Designing a minibinder against a bacterial high-potential iron-sulfur protein

The surface that the binder covers on this bacterial high-potential iron-sulfur protein is made mostly of loops, with a smaller helical part. It mixes nonpolar side chains such as leucine, valine and phenylalanine with polar glutamines and charged lysines.

The target sequence is: MSSNTPDNSRRRLLKMAATGALLAPFAKFTSQAAYAGGHEKKLELDNPQAKALQYVHVATESTSPLYKDGSICGNCIQWKGGDAEWGQCVLFAGVVVANAGWCSAWAKG

The starting binder, a helical design of 86 residues, is: SKLEDLVEELKERANVIFDAMGLSKEQKEAAIEAAVEILEELYEENPDLEDDPDQIINKAIAKVVSAIASGGGGNPKAILEAVKKQ

Folding the sequences together gives this model.
């Protein structure tokens, strides 16, 4: 009996699940938890500590004389975020900074 | 004199950084003293690093920041002790 018509719907559902429609919710769930969690809010440019350290979200926008080409939070000794787009820096507890950002306390990791 | 220039620059930069961290005047003075000691050690151990003086300065400050974050806290002696544990 080749009544695969209902099985086709299940196969597509299972294929979506196998390729990550449901299991990739672990990855999306993890990413969504990061978005929705608010566990780590982004460092705001008007934060007094951010201003004092000349923090910018995009390193090439820095006007600091301390800025060196190619330096970003993501390659800073203080960076703890791995490859994440927004991650933790030791200098800014409780918030995340942009991987592509920079501040005047940058030192090569 | 190159080391003296680095120390002077470090003190100015560290003052800004430690103020941003909310350290009291006494905590800041201890943290700066610790940072200067680390800078002097980095300079003596790795003279080639002074090709990038801002990096040596910031690395010294970063070690003190890490010590403070690890619970070296508010006491001048505790800050220096925590830095030495690294």
């Amino acid at each position: 009996m080749s009544s695969n018509t209902p099985d086709n719907s299940r196969r597509r559902l299972l294929k979506m699940a196998a390729t990550g429609a449901l299991l990739a919710p672990f990855a999306k769930f993890t990413s969504q938890a990061a978005y929705a969690g608010g566990h780590e809010k982004k460092l705001e440019l008007d934060n007094p500590q951010a201003k004092a350290l000349q923090y910018v979200h995009v390193a090439t926008e820095s006007t600091s004389p301390l800025y060196k080409d190619g330096s970003i939070c993501g390659n800073c000794i203080q960076w703890k975020g791995g490859d994440a787009e927004w991650g933790q820096c030791v200098l800014f507890a409780g918030v995340v900074v942009a991987n592509a950002g920079w501040c005047s306390a940058w030192a090569k990791g | 004199s190159k080391l003296e220039d680095l120390v002077e620059e470090l003190k100015e930069r560290a003052n800004v950084i430690f103020d941003a961290m909310g350290l009291s005047k006494e905590q800041k003075e201890a943290a700066i003293e610790a940072a200067v000691e680390i800078l002097e050690e980095l300079y003596e151990e790795n003279p080639d690093l002074e090709d990038d003086p801002d990096q040596i300065i910031n690395k010294a400050i970063a070690k003190v920041v890490s010590a403070i974050a690890s619970g070296g806290g508010g006491n001048p002696k505790a800050i220096l002790e925590a830095v030495k544990k690294q």

All structures and changes in binding described here are computed predictions, and none has been measured. Each round edits the parent, meaning the best design so far. The first parent has no reliably modelled position on the target.

Do A62L and S66H render the binder less effective at binding the target? Yes, it is predicted to be less effective. Both edits put larger side chains on the binder's third helix. Neither design can be placed on the target with confidence, so no contact explains the loss, and the edits are dropped.

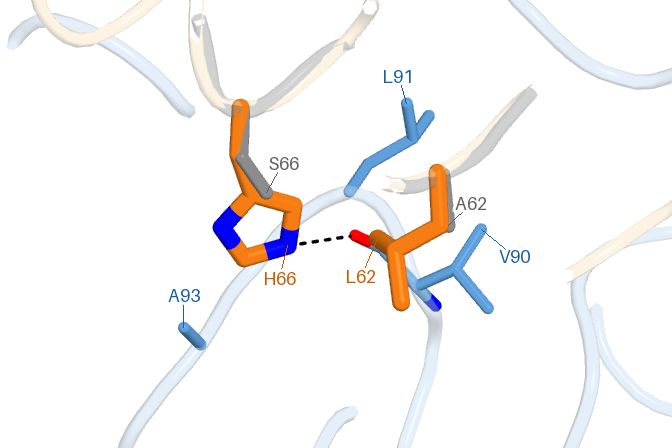
A62L and S66H are shown near target Val90, Leu91 and Ala93, with the parent laid onto the variant's pose, old side chains gray, new ones orange and target residues blue. Only one of the repeated predictions is pictured each time, with dashes for its possible hydrogen bonds; only those that persist from model to model count as bonds in the text.

Assuming the variant with R13M and Q55R were built, would it beat the parent? Probably not; its predicted binding falls short. The first helix loses a positive charge and the third gains one. With the docking still uncertain, the cause is unknown, and the parent stays.

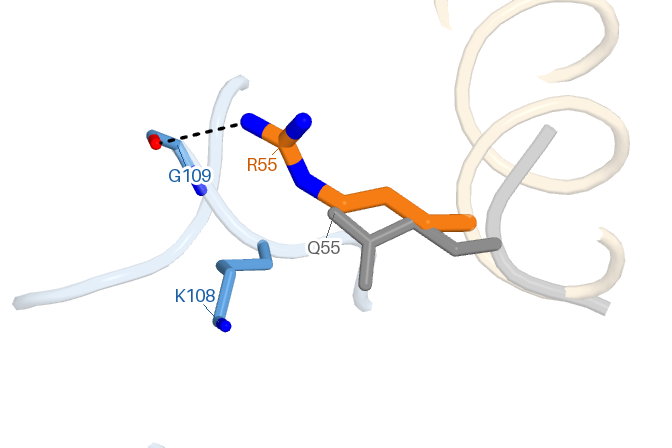
Q55R is shown near target Lys108 and Gly109, with the parent laid onto the variant's pose.

Suppose someone swapped in D54Q and Q55F. Would that be an upgrade for binding? No, a predicted downgrade. These neighbours on the third helix trade an acid for an amide and an amide for an aromatic ring. Again there is no dependable interface to interpret, and neither edit is kept.

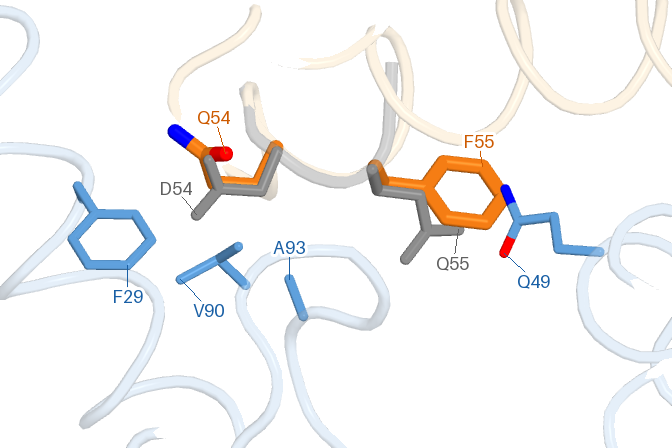
D54Q and Q55F appear with target Phe29, Gln49, Val90 and Ala93, with the parent overlaid on the variant's pose.

If the A69V variant were made, would it lose grip on the target? No, its computed grip stays about the same. A little more nonpolar bulk on the third helix leaves the binder's position unsettled, so it keeps Ala69.

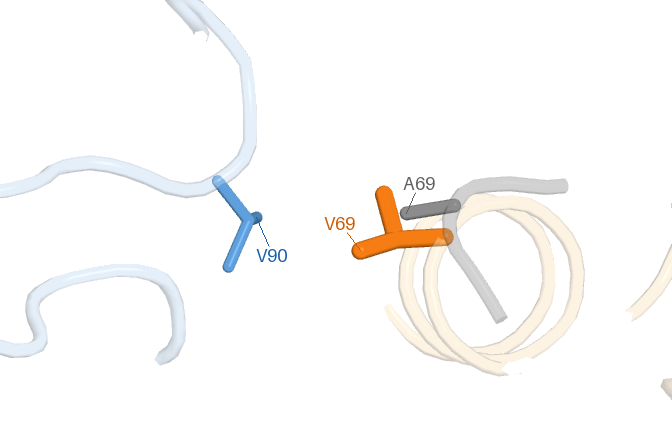
A69V is shown beside target Val90.

Should the variant with A20V and N75S be considered a downgrade from the parent? No, it is a large predicted upgrade. The binder now takes a well-defined position. Its Val20, on the first helix, rests against target Gln49, Leu53 and Phe92 and makes a backbone hydrogen bond to Gln49. Its Ser75, in a loop, has no lasting contact.

Valine's branched hydrocarbon suits a patch of leucine and phenylalanine, which makes A20V the likelier cause, though neither edit is tested alone. Both pass into the new parent.

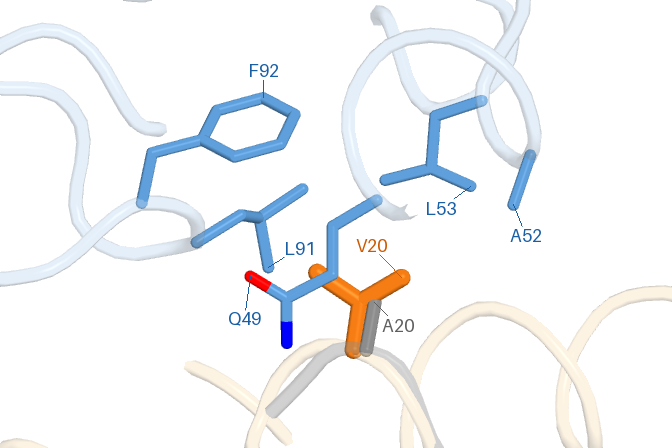
A20V is shown among target Gln49, Ala52, Leu53, Leu91 and Phe92, with the parent laid onto the variant's pose.

Does N15S make the binder less effective? No; it is predicted to be about equally effective. Neither asparagine nor the shorter serine engages the target from this spot on the first helix, which probably explains the indifference. The edit is not kept.

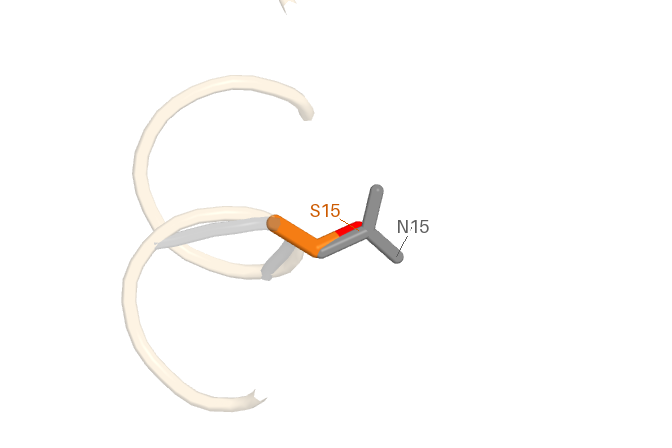
N15S is shown, with no target residue close enough to draw.

Assuming the I68V variant were built, would it outdo the parent at binding? Probably not; they are computed to be about even. The edit trims one carbon from a third-helix side chain that makes no steady contact with the target in either form. The parent is unchanged.

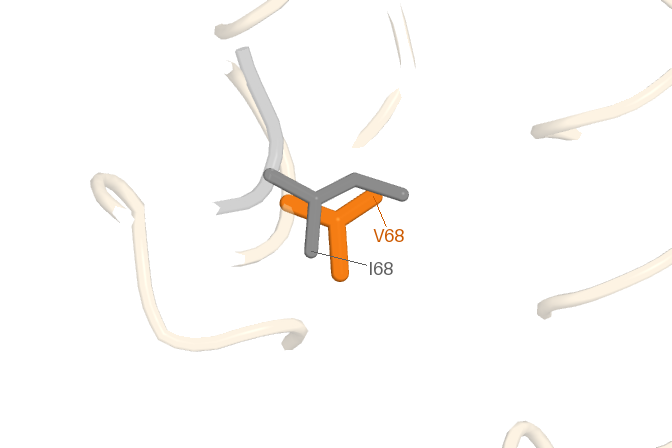
I68V is shown, with no target residue within drawing range.

Suppose someone swapped in V65A along with I68V. Would binding improve? Yes, this is a predicted upgrade. On the third helix, binder Val65 presses against target Gln78, Val90 and Leu91, whereas Ala65 only grazes them. Binder position 68 stays out of contact, and binder Ile17, on the first helix, now meets target Leu91.

Since I68V alone makes little difference, V65A probably drives the gain. A smaller side chain may let the neighbouring helix settle against the target, so less contact at one position can serve the whole interface. Both edits are carried forward.

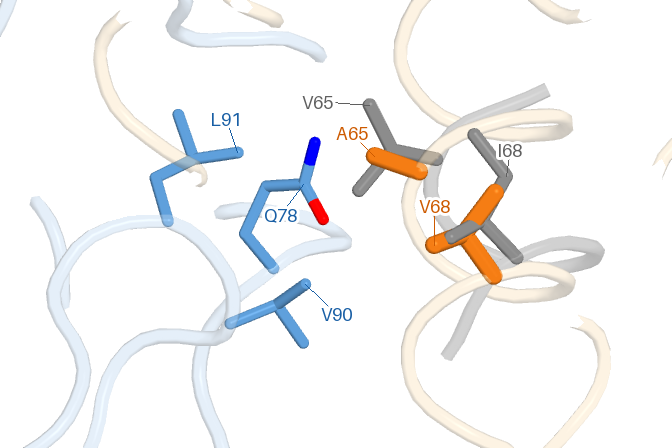
V65A and I68V are shown with target Gln78, Val90 and Leu91.

If the S24P variant were made, would its grip on the target loosen? No, it is predicted to tighten. This binder loop position has no persistent contact as serine or proline, so contacts do not explain the result. Proline restricts the backbone and may steady the loop after the first helix. S24P joins the parent.

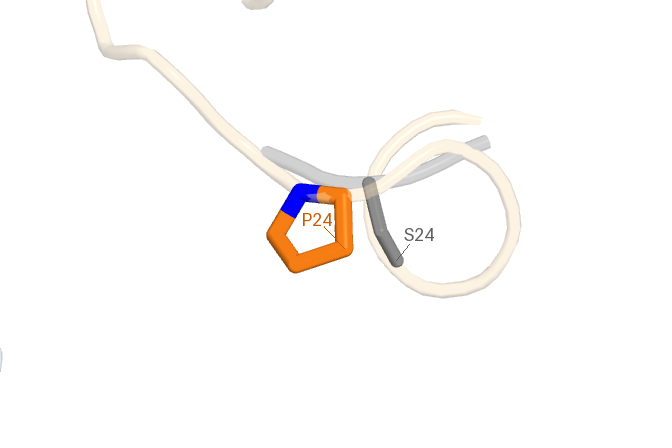
S24P is shown with the parent laid onto the variant's pose and no target residue near enough to draw.

Should the variant with L23Y and A62V count as a downgrade? Yes, a large one by prediction. In the parent, Ala62 on the third helix lies against target Gln78, while the binder's loop residue Leu23 has no steady partner on the target. The variant no longer docks in a definite way. Valine may crowd the interface, or tyrosine may disturb the binder's own fold; this round cannot separate the two. Both edits are discarded.

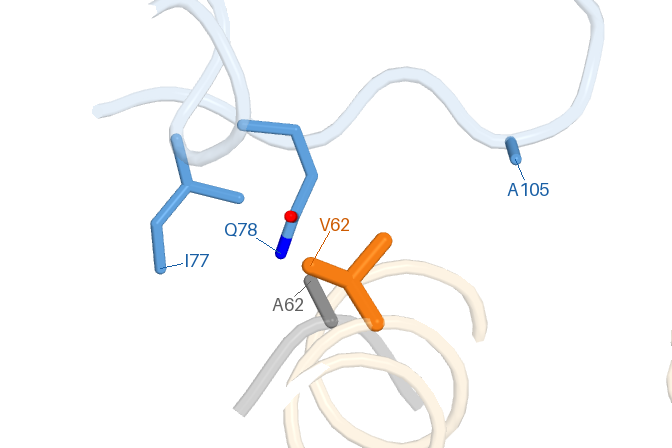
A62V is shown with target Ile77, Gln78 and Ala105.

Do Q27W and D52E render the binder less effective? Yes, it is predicted to be far less effective. Binder position 27, on the second helix, makes no stable contact as glutamine or tryptophan. In a binder loop, Glu52 keeps the salt bridge that Asp52 forms with target Lys68.

The binder shifts, however, and its Val20 picks up a backbone hydrogen bond to target Gln49 that the current parent lacks. The longer acid or the bulky tryptophan might cause the shift, but the contacts do not account for the loss. The parent stays.

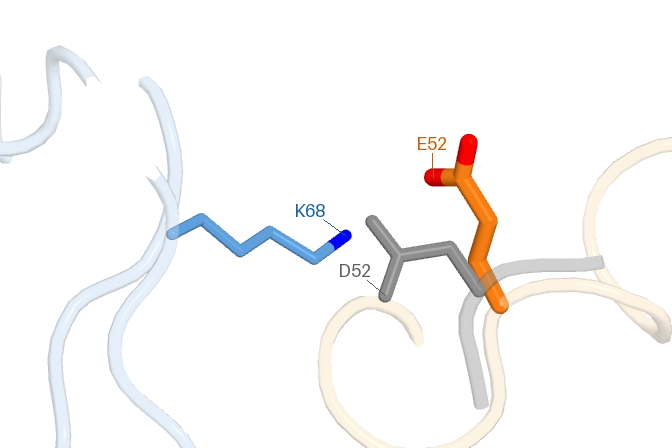
D52E is shown beside target Lys68.

Assuming the A62R variant were built, would it beat the parent? Probably not; it is computed to fall far short. A long, charged side chain replaces the methyl group that sits against target Gln78, and the binder loses its defined position. This edit stands alone, so the loss belongs to binder position 62. There is probably little room here, which also fits the earlier losses involving leucine and valine. Alanine is retained.

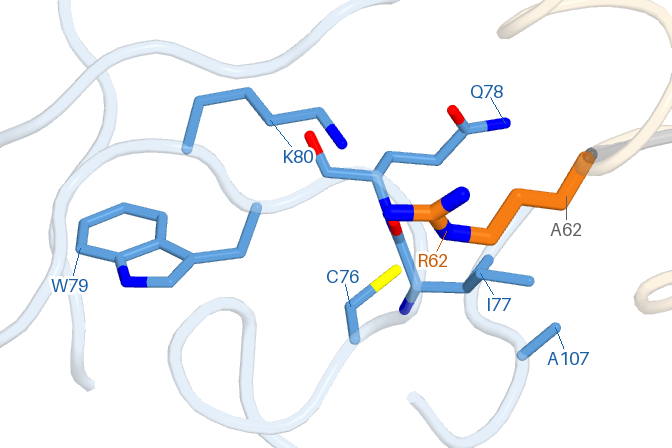
A62R is shown among target Cys76, Ile77, Gln78, Trp79, Lys80 and Ala107, with the variant laid onto the parent's pose.

Suppose someone swapped in K11R and S66I. Would that be an upgrade? Yes, predicted binding improves. Binder position 11, on the first helix, stays positive and makes no steady contact either way. On the third helix, binder Ser66 only brushes target Gln78 and Val90, whereas Ile66 nestles against both and reaches target Ile77.

Added nonpolar packing is the plausible cause, although S66I is not tested alone. The earlier histidine here came with A62L on a parent with no settled position, so it offers no clean comparison. K11R and S66I both enter the parent.

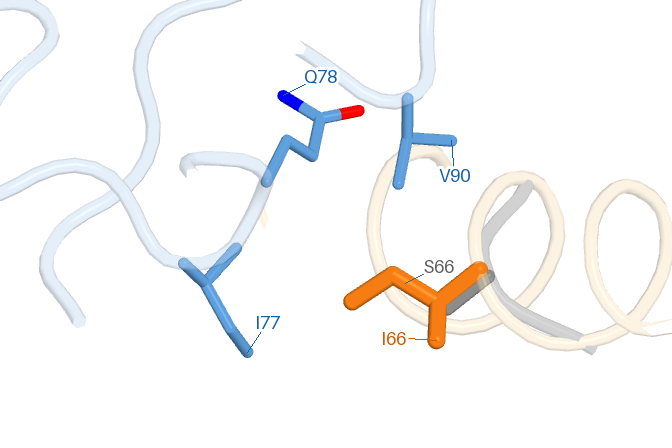
S66I is shown with target Ile77, Gln78 and Val90.

If the variant with I38V and D51E were made, would it lose grip? No, its modelled grip is about the same. Both edits are conservative, one on the second helix and one in a loop, and neither position holds on to the target before or after. They are left behind.

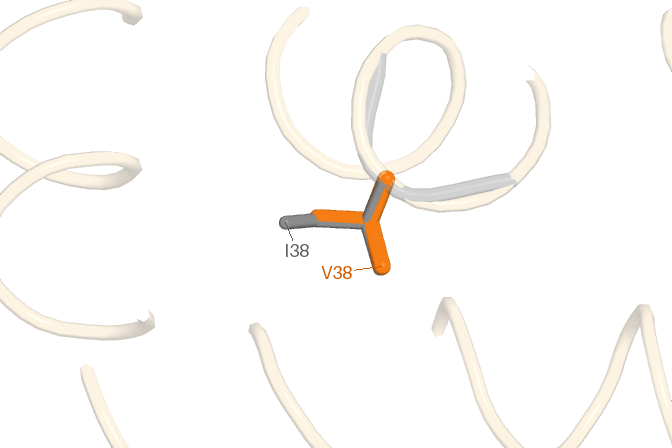
I38V is shown, with no target residue close enough to include.

Is the variant with V16I and N46D a step down from the parent? Yes, predicted binding is far worse. Binder Val16, on the first helix, lightly touches target Ala52 and Leu53. Ile16 instead lies against target Pro65 and Leu66, because the binder adopts a different pose. Binder loop position 46 gains a negative charge but has no steady contact in either design.

The extra carbon may fit poorly in the original arrangement, though N46D cannot be ruled out. Neither edit is kept.

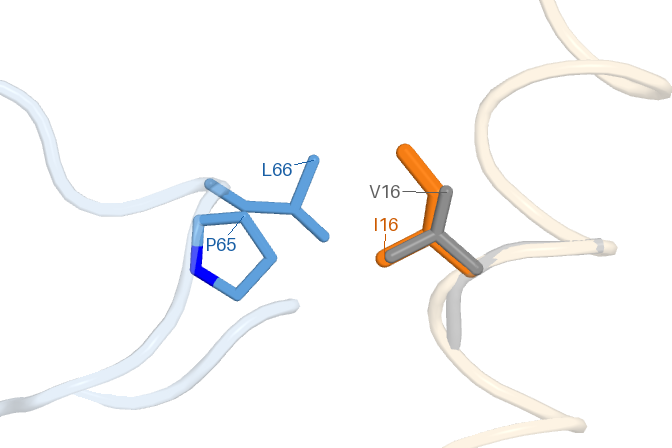
V16I is shown with target Pro65 and Leu66, with the parent overlaid on the variant's pose.

Do F18Y and E29K leave the binder less effective? No; it is expected to bind about equally well. One edit adds a hydroxyl on the first helix and the other reverses a charge on the second. Neither site engages the target in either design, which may be why so little changes. The parent stands.

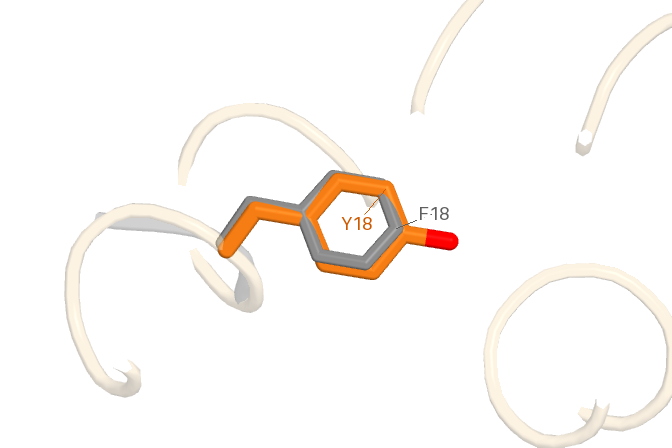
F18Y is shown, with no target residue near enough to draw.

The best design overall carries K11R, A20V, S24P, V65A, S66I, I68V and N75S. It is predicted to bind far better than the starting design, through a confidently modelled interface.

Its sequence is: SKLEDLVEELRERANVIFDVMGLPKEQKEAAIEAAVEILEELYEENPDLEDDPDQIINKAIAKVAIAVASGGGGSPKAILEAVKKQ

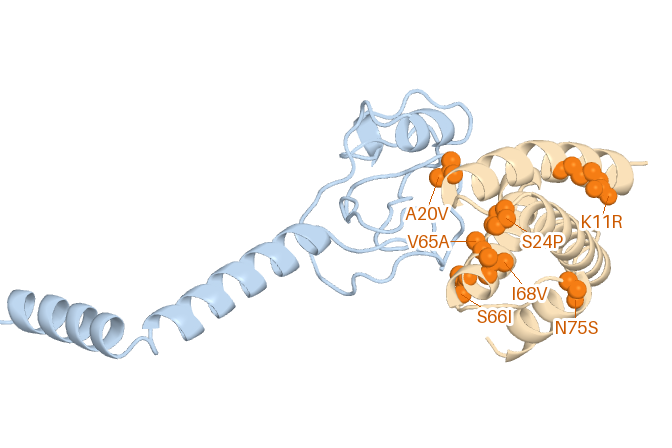
The whole final complex is shown with the target pale blue, the binder pale orange and the side chains that differ from the start as orange spheres.

For this target, the predictions favor nonpolar side chains over two neighbouring patches. From the binder's first helix, Val20 covers target Gln49, Leu53 and Phe92, while binder Ile17 and Met21 meet target Leu91. From the third helix, Ile66 covers target Ile77, Gln78 and Val90, and binder Ala69 also rests on Val90.

Polar residues complete the modelled interface, though none is tested alone. Binder Asp52 pairs with target Lys68, and binder Asn58 hydrogen-bonds to the backbone of target Ser104 and Trp106. Binder Asp54 and Gln55 lie against target Leu66 and Trp106, respectively.

The predictions also favor small alanines at binder positions 62 and 65, both near target Gln78, and proline at binder loop position 24. They argue most clearly against a large side chain at position 62. More tentatively, since those edits came in pairs, they argue against enlarging binder Val16 or lengthening binder Asp52.